# Reading a nanobody interface on an acyl carrier protein

The target is an acyl carrier protein from Actinomycetes, one of the small helical proteins that carry growing acyl chains during biosynthesis. The chain shown may be one domain of a longer protein. The binder is a nanobody of 116 residues.

Target sequence: MEREEVVTALEKALTEVLDQPVHDLKGDTRLFEDLHLDSTTALETLMALEDTIGLEVDPEELDADDFETVDKFTDFVLKAKA

Starting nanobody: QVQLVESGGGLVRTGGSLRLSCAASGSPSDILLFKWYRQAPGLQREWIATIYGSGRPKYASSVEGRFTGSRENEETVYLYLNNLEPEDTAVYYCEVLDIGPLKNYWGQGTQVTVSS

Predicted structure:
């Protein structure tokens, strides 16, 4: 998958999970501070990506830093799909 | 400062059961998940389970079907160890991911010893 495809999928997942439009994410957008995610919506976002793009999260490899920014999260998704 | 305390370890015979607990104290902000690891003498630390904030567990193949993880509340998880074998002898550790500060915390471990 390309980075742009991951970001598009993330925007759609966040729109659904947060029940409000999410568009034009920047790589340095902070998931918690800027988008107001919490642990519940972060997990819901992961589940939505599992359903839409077949994301297979390695439960051993999840780290808190993966949720810092859109870029960090996109890197995590690309590694999991690789 | 978040502190993790594992408990519930002990000496048990082969085929026995134990319940481990991991309690996070010290005002964790927003816990995403707990992880369980174990380390036997002379071996590398082994991941054995993740318990998400939702309560959803995931297991390593080495323990699936014998160990069950559950979330008691926002700060405490359990790991039920059933059908224990001598090979399960290890120090069991808990890790928590607190995504408020984007930090990982670890405990000091609890000893499980399985005798034949």
């Amino acid at each position: 998958m390309e980075r742009e495809e991951v970001v598009t999928a993330l925007e759609k997942a966040l729109t659904e999970v947060l029940d409000q439009p999410v568009h034009d994410l920047k790589g340095d957008t902070r998931l918690f501070e800027d988008l107001h995610l919490d642990s519940t919506t972060a997990l819901e976002t992961l589940m939505a990506l599992e359903d839409t793009i077949g994301l297979e999260v390695d439960p051993e490899e999840l780290d808190a830093d993966d949720f810092e920014t859109v870029d960090k999260f996109t890197d995590f998704v690309l590694k999991a799909k690789a | 400062q978040v502190q993790l305390v594992e408990s519930g370890g002990g000496l048990v015979r082969t085929g026995g059961s134990l319940r481990l607990s991991c309690a996070a104290s010290g005002s964790p902000s927003d816990i995403l998940l707990f992880k369980w690891y174990r380390q036997a003498p002379g071996l590398q630390r082994e991941w054995i389970a993740t318990i998400y904030g939702s309560g959803r567990p995931k297991y390593a193949s080495s323990v699936e079907g014998r160990f069950t993880g559950s979330r008691e509340n926002e700060e405490t998880v359990y790991l039920y160890l059933n059908n224990l074998e001598p090979e399960d002898t290890a120090v069991y550790y808990c890790e928590v991911l607190d995504i408020g500060p984007l930090k990982n915390y670890w405990g000091q471990g609890t000893q499980v010893t399985v005798s034949s």

No binding was ever measured here: the structures and the effects on affinity are all a model's predictions. Residue numbers simply count along each chain as shown.

## Where the nanobody sits

The modelled site has two sides. One is a helical surface with oily residues (F32, L43, F67) around the polar S39. The other is a loop from V57 to D63, which offers P59, L62 and several acidic side chains.

CDR1 of the binder reaches both. Its D30 hydrogen-bonds to S39, L32 nestles among S39, L43 and F67, and K35 hydrogen-bonds to the backbone of E60 and L62. In CDR2, T50 and K58 meet P59. In CDR3, I99 and L102 cover the helices while N104 hydrogen-bonds to D63.

Each candidate below changes two binder residues in the parent, the best design so far. A candidate replaces the parent only if it is predicted to bind better.

## CDR1 and the tip of CDR3

Is the I31F, L102V variant predicted to be a stronger binder than the parent, here the starting design? No, the two come out equivalent. At position 31 in CDR1, isoleucine and phenylalanine both just graze the target's S39. In CDR3, L102 lies against F67 and E68, while V102 shifts to F32 and A64. One oily side chain replaces another at each position, which probably explains why little changes.

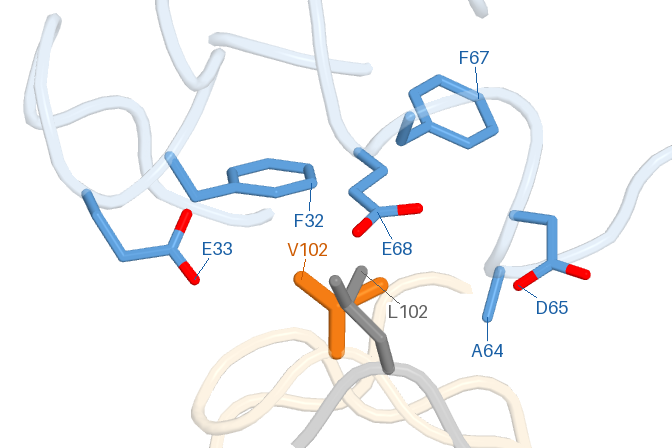
Close-up of L102V, with the old side chain in gray, the new one in orange, and target residues including F32, A64, F67 and E68 in blue. Each close-up shows one of several predicted models, with close polar atoms joined by dashes; the discussion ignores those that don't recur across predictions.

Does the D30Y, K35L variant still hold onto the target as well as before? No, it is predicted to hold on far less well. In the parent, both CDR1 residues make hydrogen bonds, D30 to S39 and K35 to the backbone of E60 and L62. The model cannot place either replacement with confidence. Leucine's side chain cannot hydrogen-bond at all, so losing the K35 bonds is a likely part of the damage, though D30Y may share the blame.

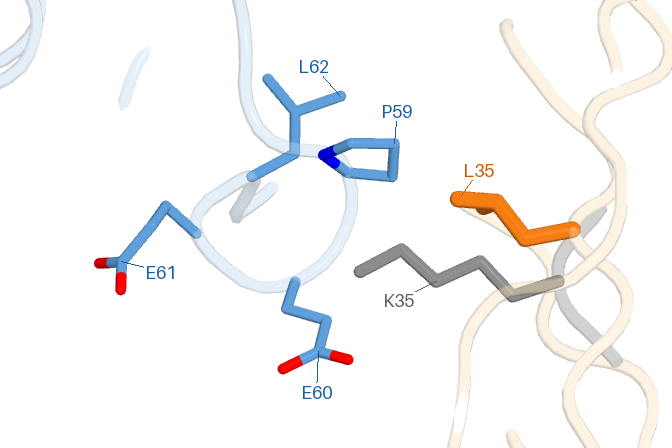
Close-up of K35L, with the target's P59, E60, E61 and L62.

Would I31T plus L32N be considered an affinity-maturing change? No, the pair is predicted to erode affinity badly. I31 does little in the parent, but its neighbor L32 is tucked against S39, L43 and F67. Neither new side chain gets a reliable position in the model. Asparagine is polar, and it probably suits the oily L43 and F67 poorly.

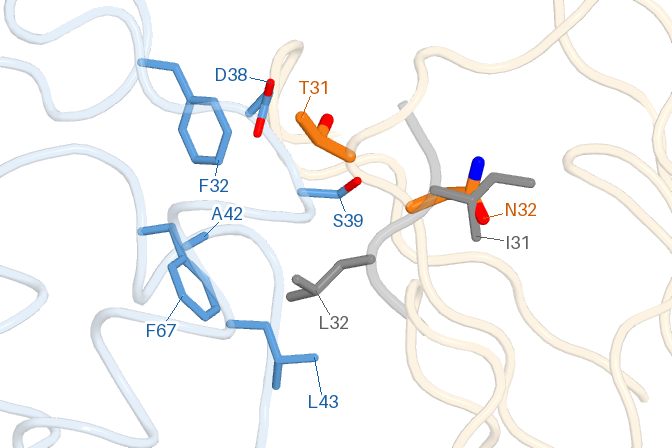
Close-up of L32N and I31T, with target residues including S39, L43 and F67.

## CDR3 over the helices, CDR1 beneath

Does R56G with I99Y reduce the binder's affinity for the target? Yes, predicted affinity seems to decrease. R56, in CDR2, lightly touches M47 and E50, and glycine gives up that contact. In CDR3, Y99 touches more of the target than I99 did, adding L37, D38, A42 and F67 to F32 and S39. More contact does not bring a better prediction here. Losing arginine's positive charge near E50 may contribute, but the two effects cannot be separated.

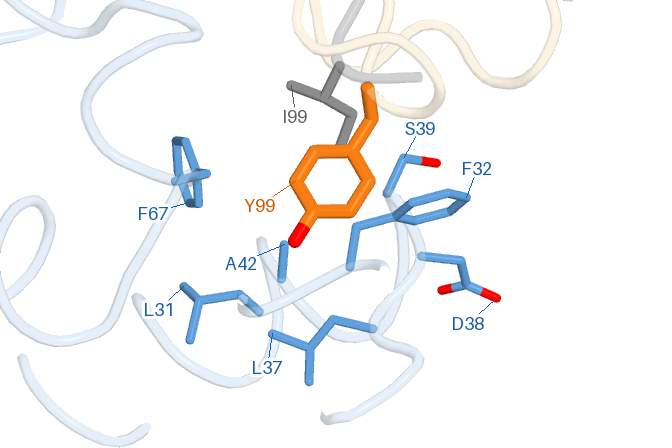
Close-up of I99Y, with target residues including F32, D38, S39 and F67.

Do L32V and K35T together reduce the binder's predicted affinity? Yes, they reduce it, and by a large margin. Both CDR1 residues are well engaged in the parent, L32 with S39, L43 and F67, and K35 with the loop backbone. Neither replacement is placed confidently. Threonine is still polar, but it is much shorter than lysine and carries no charge, so it may be unable to do the same job.

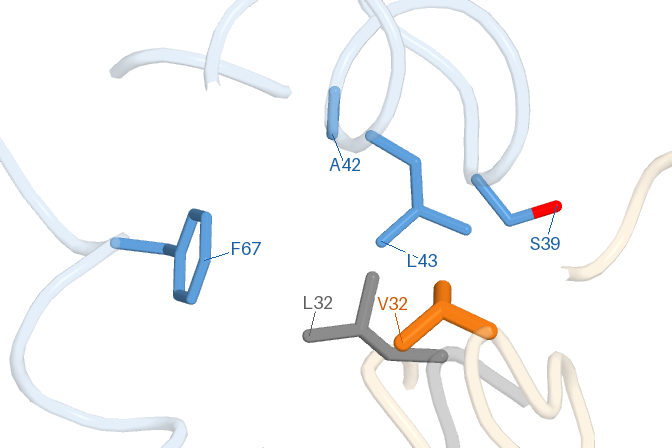
Close-up of L32V, with the target's S39, A42, L43 and F67.

Is the K35F, L102Y variant expected to bind more strongly than the parent? No, it is predicted to be far weaker. K35 again gives up its place beside E60 and L62, this time to a side chain that cannot hydrogen-bond. L102 gives up its contact with F67 and E68 to a bulkier, aromatic one. The model is unsure where either new residue goes, so L102Y cannot be judged separately.

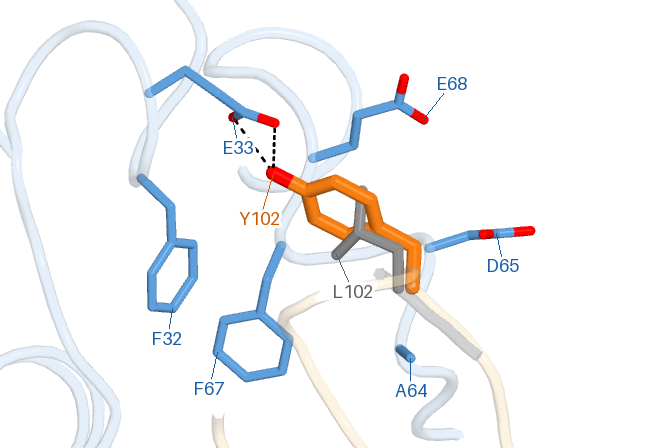
Close-up of L102Y, with target residues including A64, F67 and E68.

Does the K58G, I99V variant still hold onto the target as well as before? Yes, and the model expects it to hold on better. G58, in CDR2, only brushes P59, where K58 had leaned on it, while Y52 picks up contact with P59. In CDR3, V99 keeps F32 and S39 but loses A64. The contacts do not clearly explain the gain, and the credit cannot be divided. Both substitutions carry forward into the new parent.

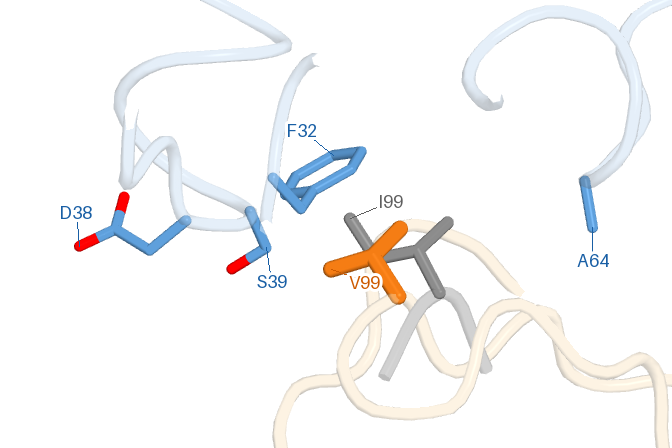
Close-up of I99V, with the target's F32, D38, S39 and A64.

## CDR2 between L43 and P59

Would T50N plus S54M be considered affinity-maturing? No, the pair is predicted to erode affinity severely. N50 keeps both the contact with P59 and the hydrogen bond to its backbone, and M54 gains a firmer hold on L43. Elsewhere, though, L32 loses L43, Y52 loses P59, and R56 loses its salt bridge with the target's E50. That lost pairing of opposite charges may be part of the cost.

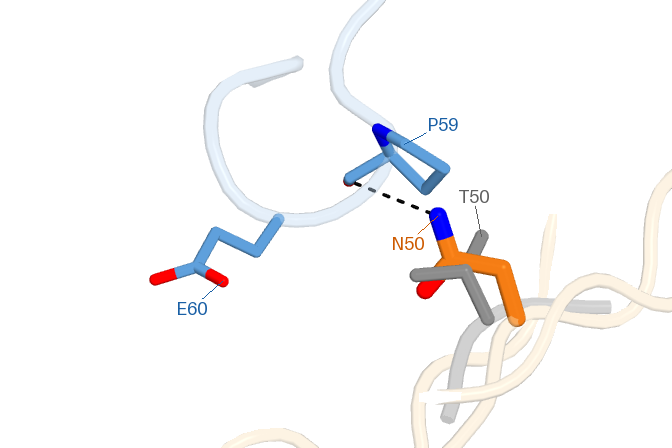
Close-up of T50N, with the target's P59 and E60.

Does G53V with S54N reduce the binder's affinity for the target? No, predicted affinity seems to increase. Both residues sit in CDR2, where the parent's G53 and S54 merely skim L43. V53 now rests against S39 and L43, and N54 settles on L43. The backbone of I31 also gains a hydrogen bond to S39, although L32 loses L43 and Y52 loses P59. Valine's oily side chain plausibly suits L43, but the two changes were made together. Both are kept in the new parent.

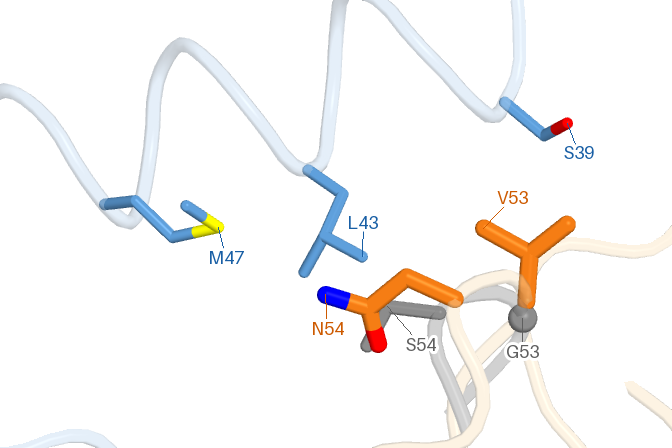
Close-up of G53V and S54N, with the target's S39, L43 and M47.

Do N54G and N104L together reduce the binder's predicted affinity? Yes, they reduce it greatly. Glycine at 54 loses the contact with L43. In CDR3, N104 hydrogen-bonds to D63, while L104 only skims D63 and A64. Leucine cannot replace that bond, which probably matters beside an acidic residue, but N54G could be responsible too.

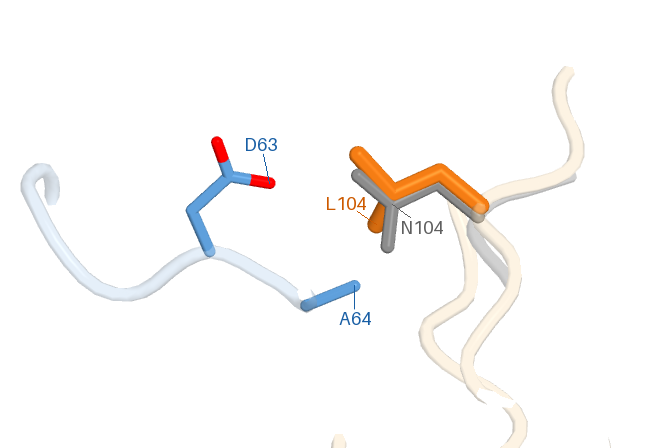
Close-up of N104L, with the target's D63 and A64.

Is the L32I, G58Q variant predicted to be a stronger binder than the parent? No, it is rated equivalent. I32 keeps its contacts with S39 and F67 in CDR1, and Q58 leans on P59 more than glycine does. Isoleucine is as oily as leucine and about the same size, which likely explains why it is tolerated. The extra contact at P59 brings no visible benefit.

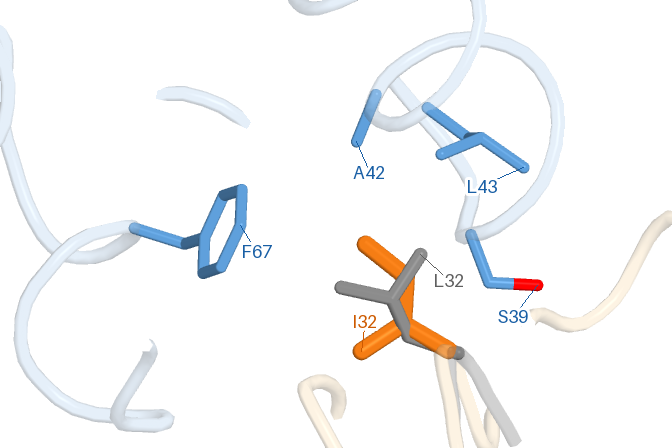
Close-up of L32I, with the target's S39, A42, L43 and F67.

## From P59 to the acidic edge

Does the T50S, N104T variant still hold onto the target as well as before? No, it is predicted to hold on less well. S50 keeps the hydrogen bond to the backbone of P59 but no longer rests against that proline. T104 loses the bond to D63 and only brushes it. Serine is smaller than threonine, which may explain the thinner contact with P59.

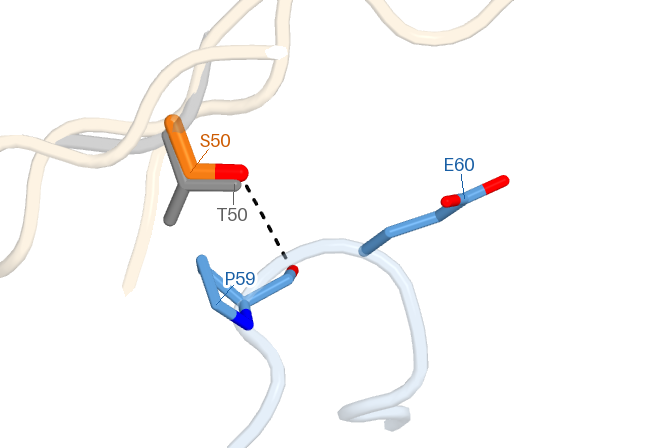
Close-up of T50S, with the target's P59 and E60.

Would G58H plus N104T be considered an affinity-maturing change? No, predicted affinity stays flat. H58 rests on P59, where G58 barely reached it, while T104 again loses the hydrogen bond to D63. The backbone bond from I31 to S39 disappears as well. A gain at 58 may be offsetting a loss at 104, but this pair alone cannot show it.

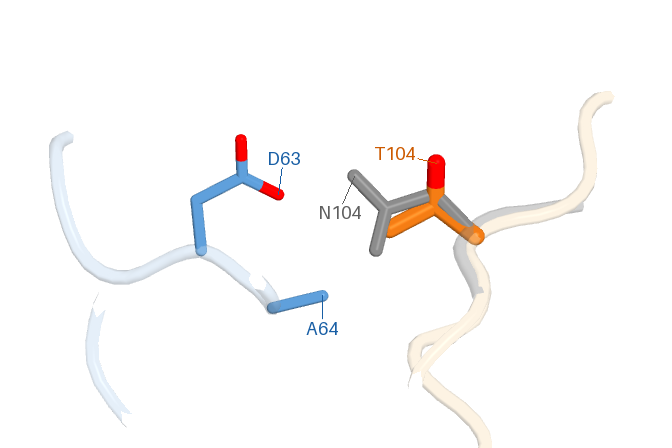
Close-up of N104T, with the target's D63 and A64.

Does T50H with L102E reduce the binder's affinity for the target? Yes, predicted affinity seems to decrease. H50 still touches P59 but loses the hydrogen bond to its backbone. In CDR3, E102 forms a salt bridge with the target's R30, yet it also lies against D65 and E68. Placing a negative charge beside two others is a plausible drawback. D30 also loses its side-chain hydrogen bond to S39.

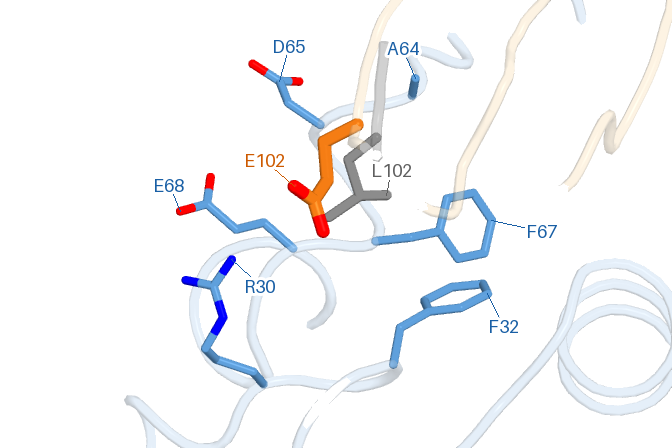
Close-up of L102E, with target residues including R30, D65 and E68.

## Across all three loops

Do L32I and F34T together reduce the binder's predicted affinity? No, they raise it. Both positions are in CDR1, but only 32 touches the target, and I32 keeps the contacts with S39 and F67. Neither F34 nor T34 makes a steady contact. V99 gains F67, while V53 loses S39 and L43, so the contacts do not account for the improvement. L32I was neutral alongside G58Q, which hints that F34T matters but does not prove it. Both substitutions enter the new parent.

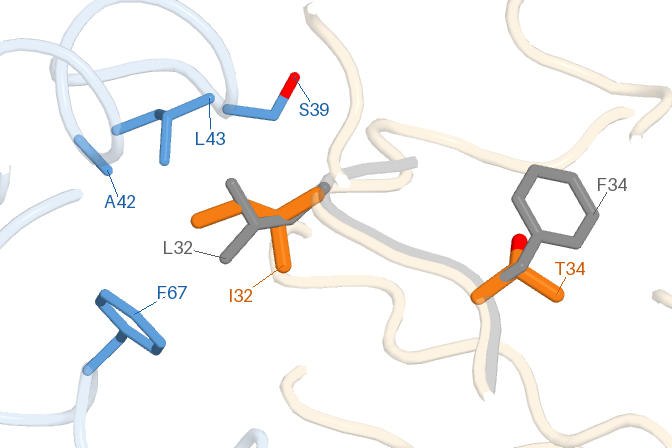
Close-up of L32I and F34T, with the target's S39, A42, L43 and F67.

Is the G58P, K103L variant expected to bind more strongly than the parent? No, it is predicted to be weaker. P58 rests on P59 more firmly than glycine does, and V53 regains S39. In CDR3, residue 103 grazes A64 before and after. The contacts do not explain the loss, though removing lysine's positive charge near an acidic target may not help.

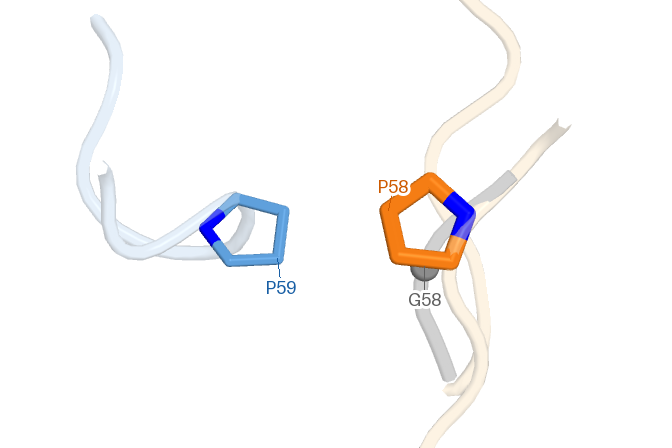
Close-up of G58P, with the target's P59.

Does the K35T, D98E variant still hold onto the target as well as before? No, the model expects a much poorer hold. K35T removes the lysine that hydrogen-bonds to the backbone of E60 and L62. D98, in CDR3, only grazes A64, and glutamate keeps its charge. Neither new residue is confidently placed. The shorter, uncharged threonine is the likelier problem, but the pair does not isolate it.

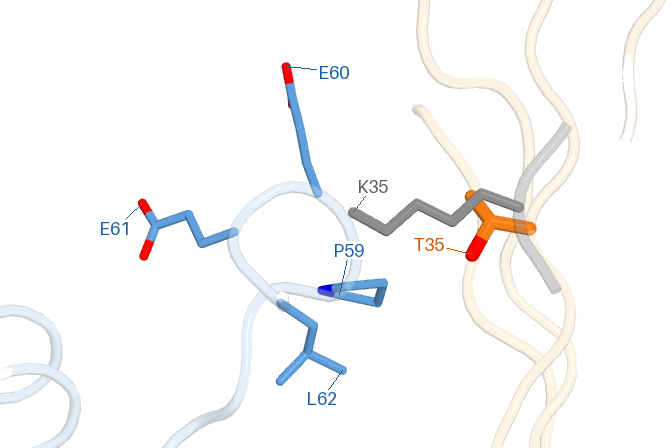
Close-up of K35T, with the target's P59, E60, E61 and L62.

Would T50V plus L97W be considered affinity-maturing? No, the pair is predicted to erode affinity heavily. V50 still touches P59, but its side chain cannot hydrogen-bond to the backbone there. In CDR3, W97 keeps L62, D63 and A64 and adds F67. The backbone bond from I31 to S39 is lost, as is I32's contact with F67. The missing bond at 50 may weigh more than tryptophan's added contact.

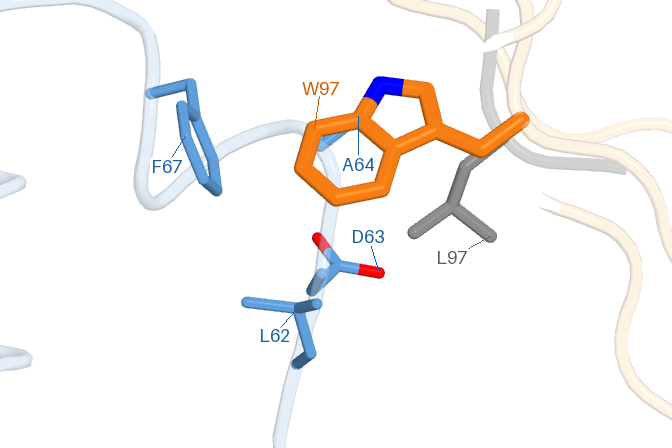
Close-up of L97W, with the target's L62, D63, A64 and F67.

## The finished design

The last parent is the overall best. It carries K58G, I99V, G53V, S54N, L32I and F34T, and it is predicted to bind far better than the starting design.

Final nanobody: QVQLVESGGGLVRTGGSLRLSCAASGSPSDIILTKWYRQAPGLQREWIATIYVNGRPGYASSVEGRFTGSRENEETVYLYLNNLEPEDTAVYYCEVLDVGPLKNYWGQGTQVTVSS

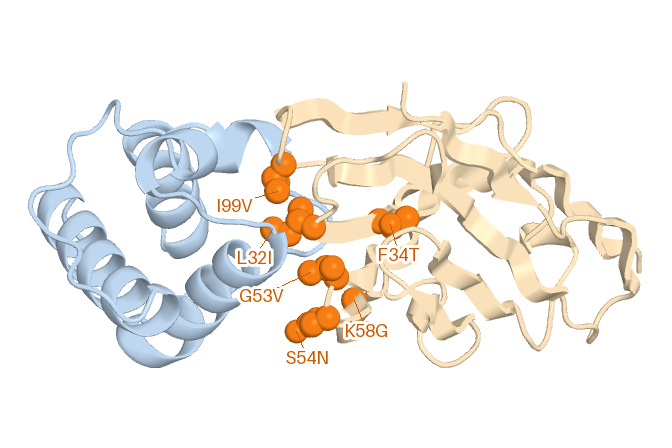
The whole final complex, with the target in pale blue, the binder in pale orange, and the side chains that differ from the start as orange spheres.

## What this target wants from a binder

The predictions most consistently favor a lysine at 35, facing the loop around E60 and L62. Leucine, phenylalanine and threonine all coincide with large losses, although each came with a second change. A long, positively charged side chain appears to suit this spot.

At 32, beside S39 and F67, they favor an oily side chain of leucine's size. Isoleucine is accepted, while asparagine and valine appear only in candidates that fare far worse. D30 is worth keeping for its bonds to S39, though it was tested only once, alongside K35L.

Threonine looks best at 50, where it both touches P59 and bonds to its backbone. Asparagine, serine, histidine and valine all appear in weaker candidates, always with a partner. Asparagine at 104 bonds to D63. Leucine there accompanies a large loss, but threonine gives mixed results, so the case is softer.

At 99, compact valine is favored over larger tyrosine, and at 102 an oily leucine or valine over glutamate or tyrosine. In CDR2, V53 and N54 work as a pair near L43. Position 58 tolerates glycine, glutamine and histidine, with proline doubtful.

What to avoid, on these predictions, is giving up a hydrogen bond for more surface contact, or adding negative charge near D65 and E68. A larger contact area alone is a poor guide: Y99 and W97 both touched more of the target, in candidates predicted to bind less well.